Side-chain substitutions in a minibinder against a DUF4398 domain-containing protein

The target is a DUF4398 domain-containing protein from Acidobacteriota.

Target sequence: MARGFESKDVEFQQAEAERSKGNNVRTLTPDERAAKARRETIELSLARAKADLSSARSPAHRDMLTQAIASLEDQLKAL

Starting binder sequence: SPEERALARLRRARALVKAGRAEELHRLSPDEIEQIYVAAFGDEPPPLDDPANVAQAIANLVFLLRQ

Predicted starting complex, target first:
């Protein structure tokens, strides 16, 4: 595939092919990236809340973490 | 006394959260966050020299103080 011959047409065709390949190889759209980032943020918060719970001793602390975990799990379901 | 200062800091943090200004808790020092955290929960947070632990401690406090 020679570059530089009718370069404008070749670059256009290559750009179309790359966009098509990107879609075919699961390139994420901006909306998909945002949804993935939102899910990952909630999952990280959930993992950290669970880790905090594993070492929490006071009843008030454990109760808060349990409620926070339930809230985060509900947020994941609503995605 | 240290306990009175910690309780005063907790009250101020609660007021900020209730006023929708929870982001201002990120201006507090790790020592202040630890004092507030212990006053609020009765447990130490994970070590606050790690910024990820600071962020999580603030998130735990905000969740509590919104209740």

Every structure and effect described here is computed by prediction, not measured.

The first mutant of the binder, Asp43→Glu/Phe63→Ala, lengthens an acidic loop residue and removes a ring from helix 4. The starting binder cannot be placed reliably on the target, so its contacts are unknown. With both substitutions in place, predicted binding falls. The start remains the parent sequence, the best design so far, on which each mutant is built and against which it is judged.

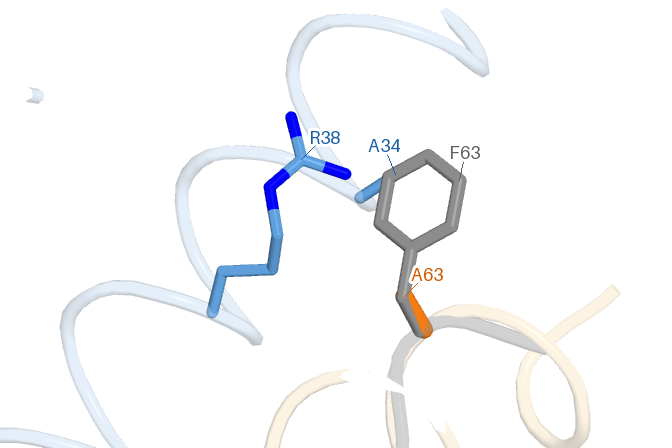
Phe63→Ala near target Ala34 and Arg38, with the parent overlaid on the mutant's pose, the old side chain gray, the new one orange and target residues blue. The close-ups each come from a single predicted structure, whose polar contacts are dashed; the discussion ignores those that don't recur across predictions.

Leu64→Trp puts the largest aromatic side chain on helix 4. This variant shows poorer predicted binding. Its placement is also uncertain, so no contact explains the loss, but added hydrophobic bulk alone appears insufficient here.

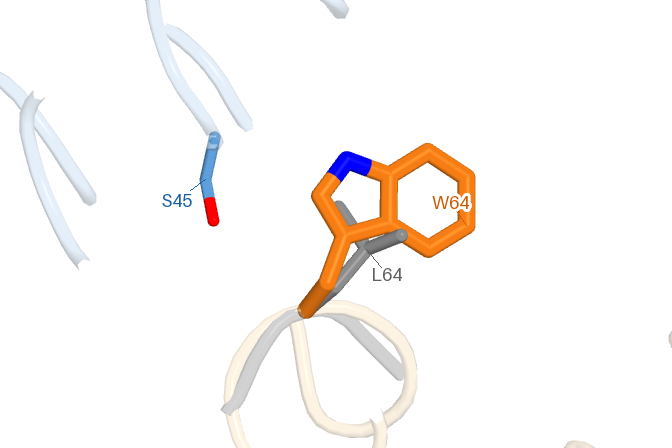
Leu64→Trp near target Ser45, with the parent overlaid on the mutant's pose.

Phe63→Ser exchanges the neighboring ring for a small polar group. The change seems to hurt modelled binding. No dependable pose emerges, but this single substitution suggests that the size or hydrophobicity of Phe63 matters.

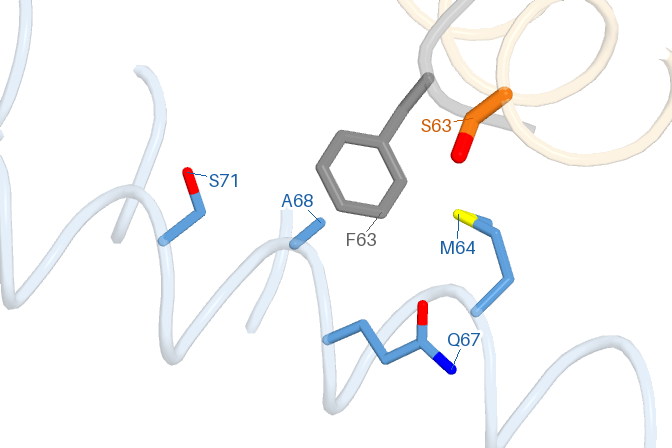
Phe63→Ser with target Met64, Gln67, Ala68 and Ser71.

Asp43→Glu/Ala52→Asp combines the longer loop acid with a new negative charge on the binder's helix 4. The predicted interaction with the target suffers. With no trustworthy contacts to compare, the loss cannot be traced to either carboxylate.

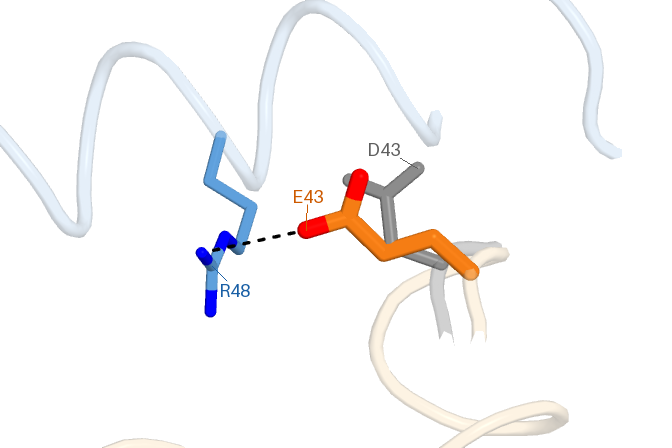
Asp43→Glu near target Arg48, with the parent overlaid on the mutant's pose.

Gln56→Tyr/Asn60→His replaces two amides, a turn apart on helix 4, with rings. With this pair in place, computed binding falls. Rigid rings may be harder to accommodate, although the pose is too uncertain to show it.

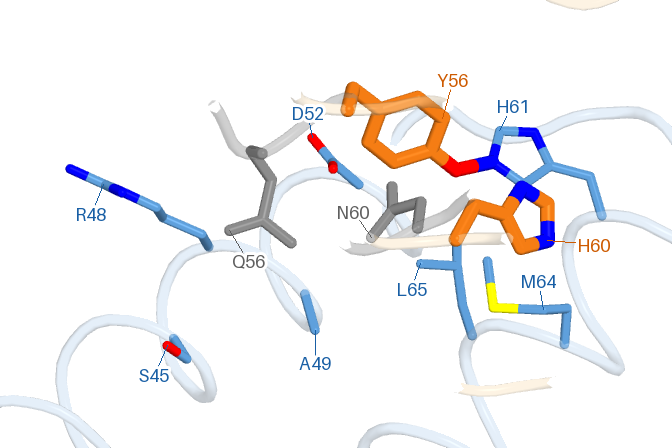
Gln56→Tyr/Asn60→His amid target residues including Arg48, Asp52, His61 and Met64.

Phe41→Thr trades an aromatic residue on helix 3 for a small, branched, polar one. The variant shows weaker predicted binding. Its contacts are unresolved; lost nonpolar surface and threonine's modest helix propensity are both plausible causes.

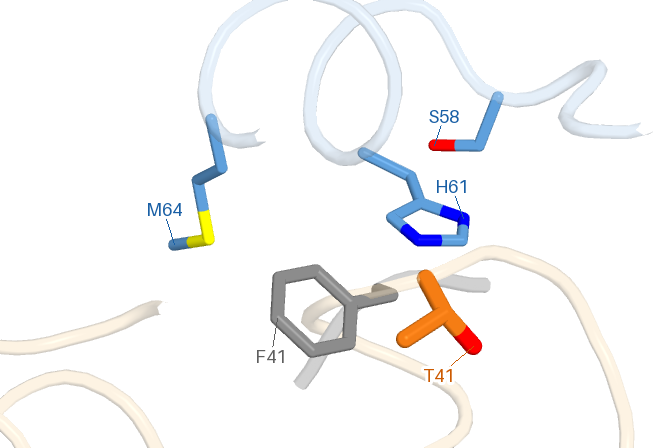
Phe41→Thr with target Ser58, His61 and Met64.

Gly42→Arg/Asp43→Glu alters adjacent residues in the loop after helix 3. The change is predicted to hurt binding. Glycine permits backbone angles that arginine disfavors, so the loop may be strained, but no reliable structure confirms this.

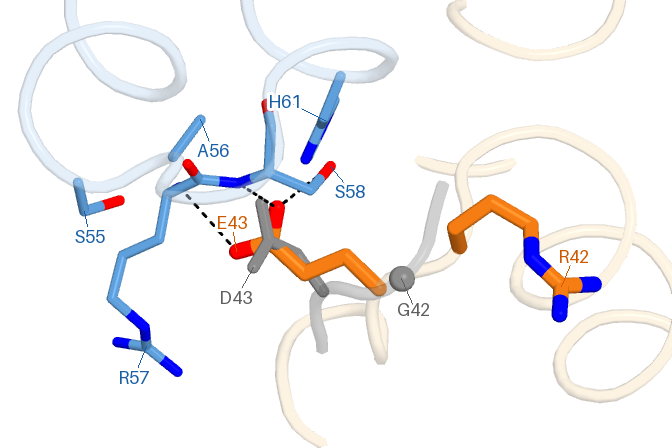
Gly42→Arg/Asp43→Glu beside target Ser55, Ala56, Arg57, Ser58 and His61.

Asn60→Phe/Phe63→Leu adds a ring at one position of helix 4 and removes one a turn later. The modelled interaction suffers. The binder again lacks a settled position, and the two effects cannot be separated.

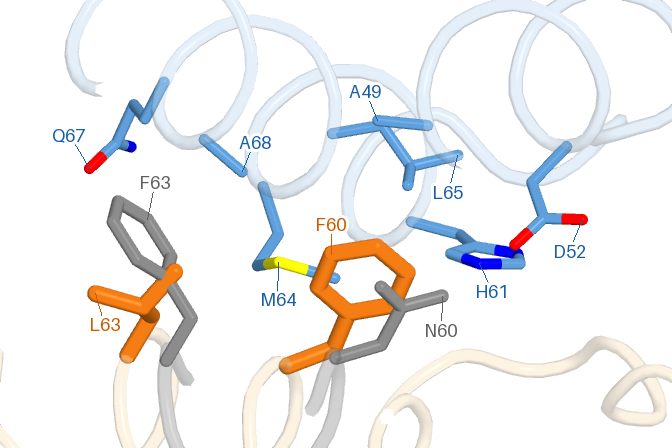
Asn60→Phe/Phe63→Leu amid target residues including Asp52, Met64, Leu65 and Ala68.

Gln56→Lys/Phe63→Tyr gives helix 4 a positive charge and a ring hydroxyl. With these in place, expected binding drops. Contacts offer no explanation, though every mutant lacking Phe63 has fared worse than the parent sequence, which is still the starting binder.

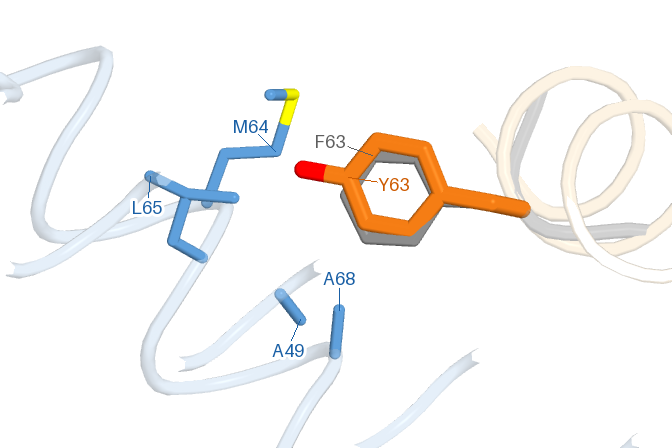
Phe63→Tyr near target Ala49, Met64, Leu65 and Ala68, with the parent overlaid on the mutant's pose.

Asn60→Ile/Leu64→Phe places a branched hydrocarbon and a phenyl ring on successive turns of helix 4. This variant shows far better predicted binding and becomes the parent sequence. The binder now takes a well-defined position, with Ile60 against target Leu65 and Phe64 against target Met64. Nonpolar packing on this target helix probably anchors it, as methionine's flexible thioether pairs well with aromatic rings. Neither substitution can be credited alone, and the earlier tryptophan result warns that not every ring need serve at position 64.

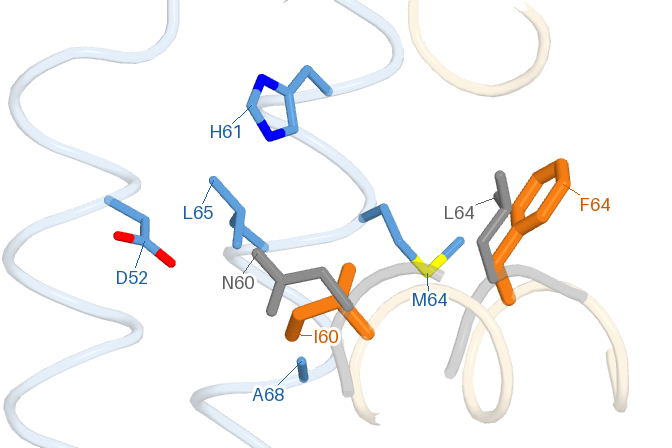
Asn60→Ile/Leu64→Phe with target Asp52, His61, Met64, Leu65 and Ala68.

The next mutant is Tyr37→Leu/Ala52→Thr. Binder Tyr37, on helix 3, lies against target His61 and hydrogen-bonds to it, while binder Ala52 only grazes target Arg48. The change seems to hurt predicted binding severely, and the defined pose is lost. Leucine has neither ring nor hydroxyl to offer the histidine, a likely cause, although threonine may also disturb helix 4.

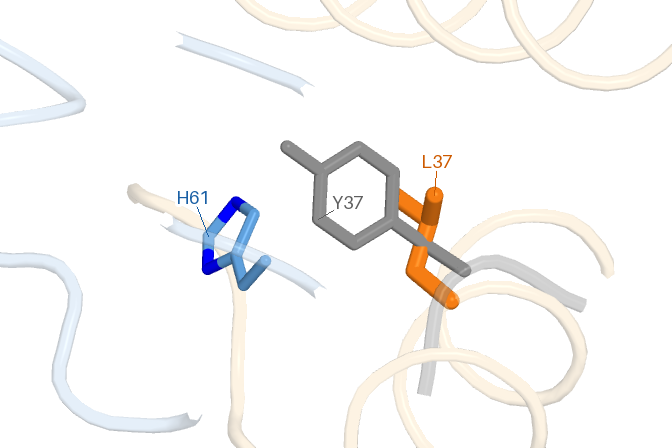
Tyr37→Leu beside target His61, with the mutant overlaid on the parent's pose.

Tyr37→His/Phe41→Asn replaces the same tyrosine along with binder Phe41, which rests on target His61 and Met64 and hydrogen-bonds through its backbone to target Ser58. The computed interaction suffers greatly. This mutant cannot be placed with confidence either. Smaller, more polar side chains probably fail to cover the target histidine, though each one's share of the loss is unknown.

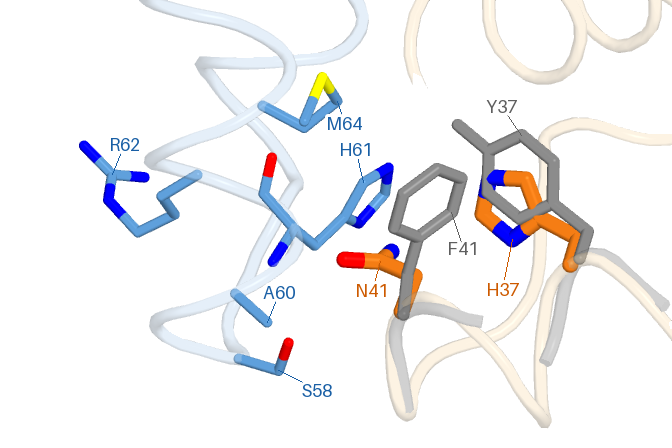
Tyr37→His/Phe41→Asn near target Ser58, His61 and Met64, with the mutant overlaid on the parent's pose.

Pro46→Lys changes a binder loop residue that sits against target Asp52. With lysine in place, predicted binding rises, and the substitution joins the parent sequence. Lys46 keeps the packing and adds a salt bridge to that aspartate, which also gains a hydrogen bond from binder Gln56. Charge pairing, which proline cannot provide, is the likely benefit.

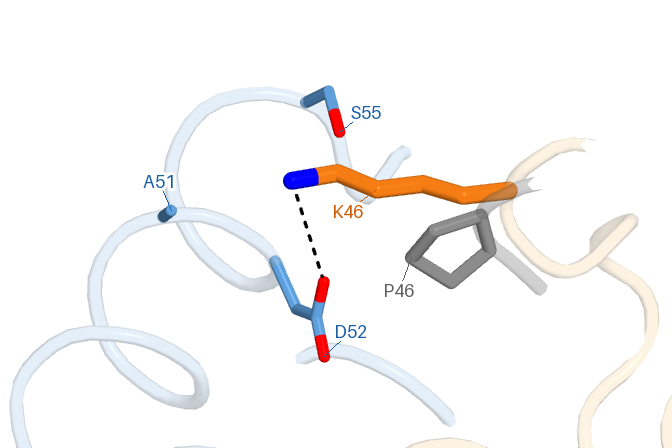
Pro46→Lys with target Ala51, Asp52 and Ser55.

Gln56→Asp shortens and charges a helix 4 residue that leans on target Arg48 and hydrogen-bonds to target Asp52. The variant shows much poorer predicted binding. No reliable pose remains. Although an acid might seem suited to the arginine, aspartate cannot donate the hydrogen bond and probably repels the target's nearby carboxylate.

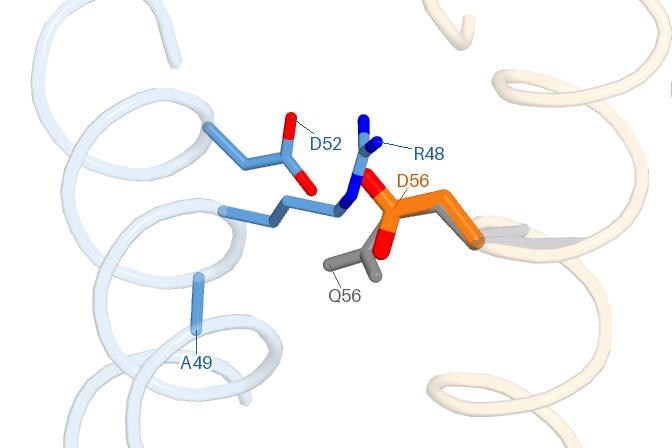
Gln56→Asp near target Arg48, Ala49 and Asp52, with the mutant overlaid on the parent's pose.

Lys46→Pro/Ala52→Gly replaces the lysine paired with target Asp52 and the alanine that brushes target Arg48. The change appears to hurt modelled binding. Pro46 still touches the aspartate, but the salt bridge is gone, and binder Gln56 moves its hydrogen bond to the backbone of target Ser45. Binder Gly52 keeps the marginal arginine contact. The lost charge pair is the probable cause, though glycine may also loosen helix 4.

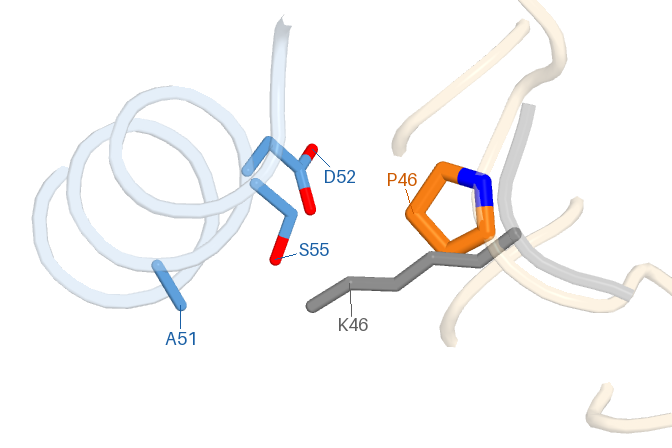
Lys46→Pro with target Ala51, Asp52 and Ser55.

Leu7→Glu/Ile60→Asn changes a helix 1 residue with no persistent target contact and restores the starting amide where Ile60 meets target Leu65. The predicted interaction benefits, and both substitutions are carried forward. Asn60 packs against target Met64 and hydrogen-bonds to target Asp52, while binder Gln56 gives up its own bond to that acid. Glu7 makes no steady contact. An amide may suit this border between charged and nonpolar surface, but an indirect contribution from Glu7 cannot be excluded. Since Ile60 proves dispensable here, Phe64 looks the likelier source of their earlier joint gain.

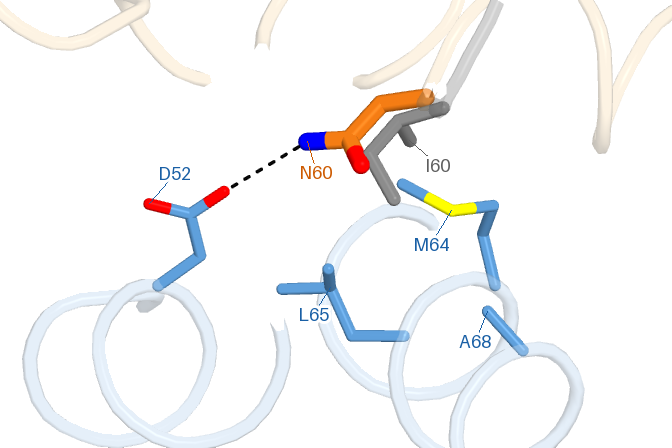
Ile60→Asn with target Asp52, Met64, Leu65 and Ala68.

Asp43→Glu now appears alone. Binder Asp43 hydrogen-bonds to the backbone of target loop residues Arg57 and Ser58 and to target His61, nestling against all three. With glutamate in place, predicted binding stays about level, and the parent sequence is retained. Glu43 keeps these contacts and also reaches target Ala56, so either acid seems to fit. This hints that its partner substitutions caused the losses in the earlier double mutants, although those had a different parent.

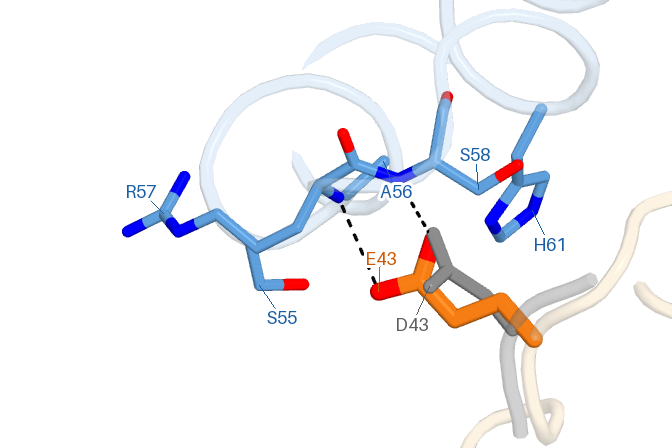
Asp43→Glu with target Ser55, Ala56, Arg57, Ser58 and His61.

The best design of the series carries Leu7→Glu/Pro46→Lys/Leu64→Phe. It is predicted to bind far better than the start, through a confidently modelled interface.

Final binder sequence: SPEERAEARLRRARALVKAGRAEELHRLSPDEIEQIYVAAFGDEPKPLDDPANVAQAIANLVFFLRQ

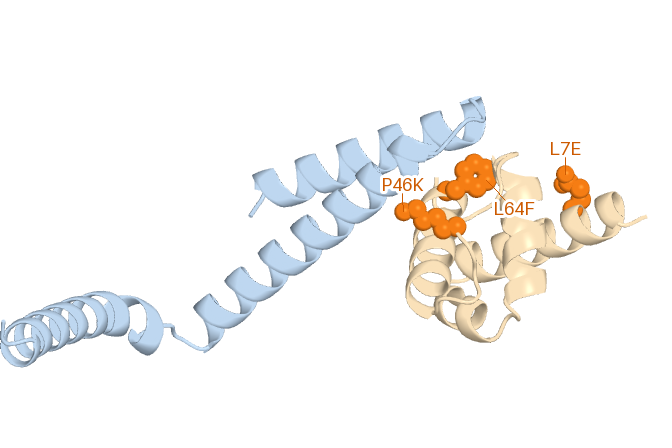
The final complex, with the target pale blue, the binder pale orange and side chains that differ from the start as orange spheres.

For this target, the predictions favor aromatic side chains gathered around its His61 and Met64. Binder Tyr37 and Phe41 cover the histidine, while Phe41, Phe63 and Phe64 meet the methionine, with Phe63 extending to target Gln67, Ala68 and Ser71. Polar contacts flank this cluster. An acid at binder position 43 engages the target's loop backbone and His61, a lysine at 46 and a small amide at 60 pair with target Asp52, and a neutral glutamine at 56 lies against target Arg48.

The predictions disfavor small polar residues at binder positions 41 and 63, tryptophan at 64, proline in place of lysine at 46, and especially aspartate at 56, near the target's own acid. Replacing Tyr37 also looks costly, although that evidence comes only from double mutants.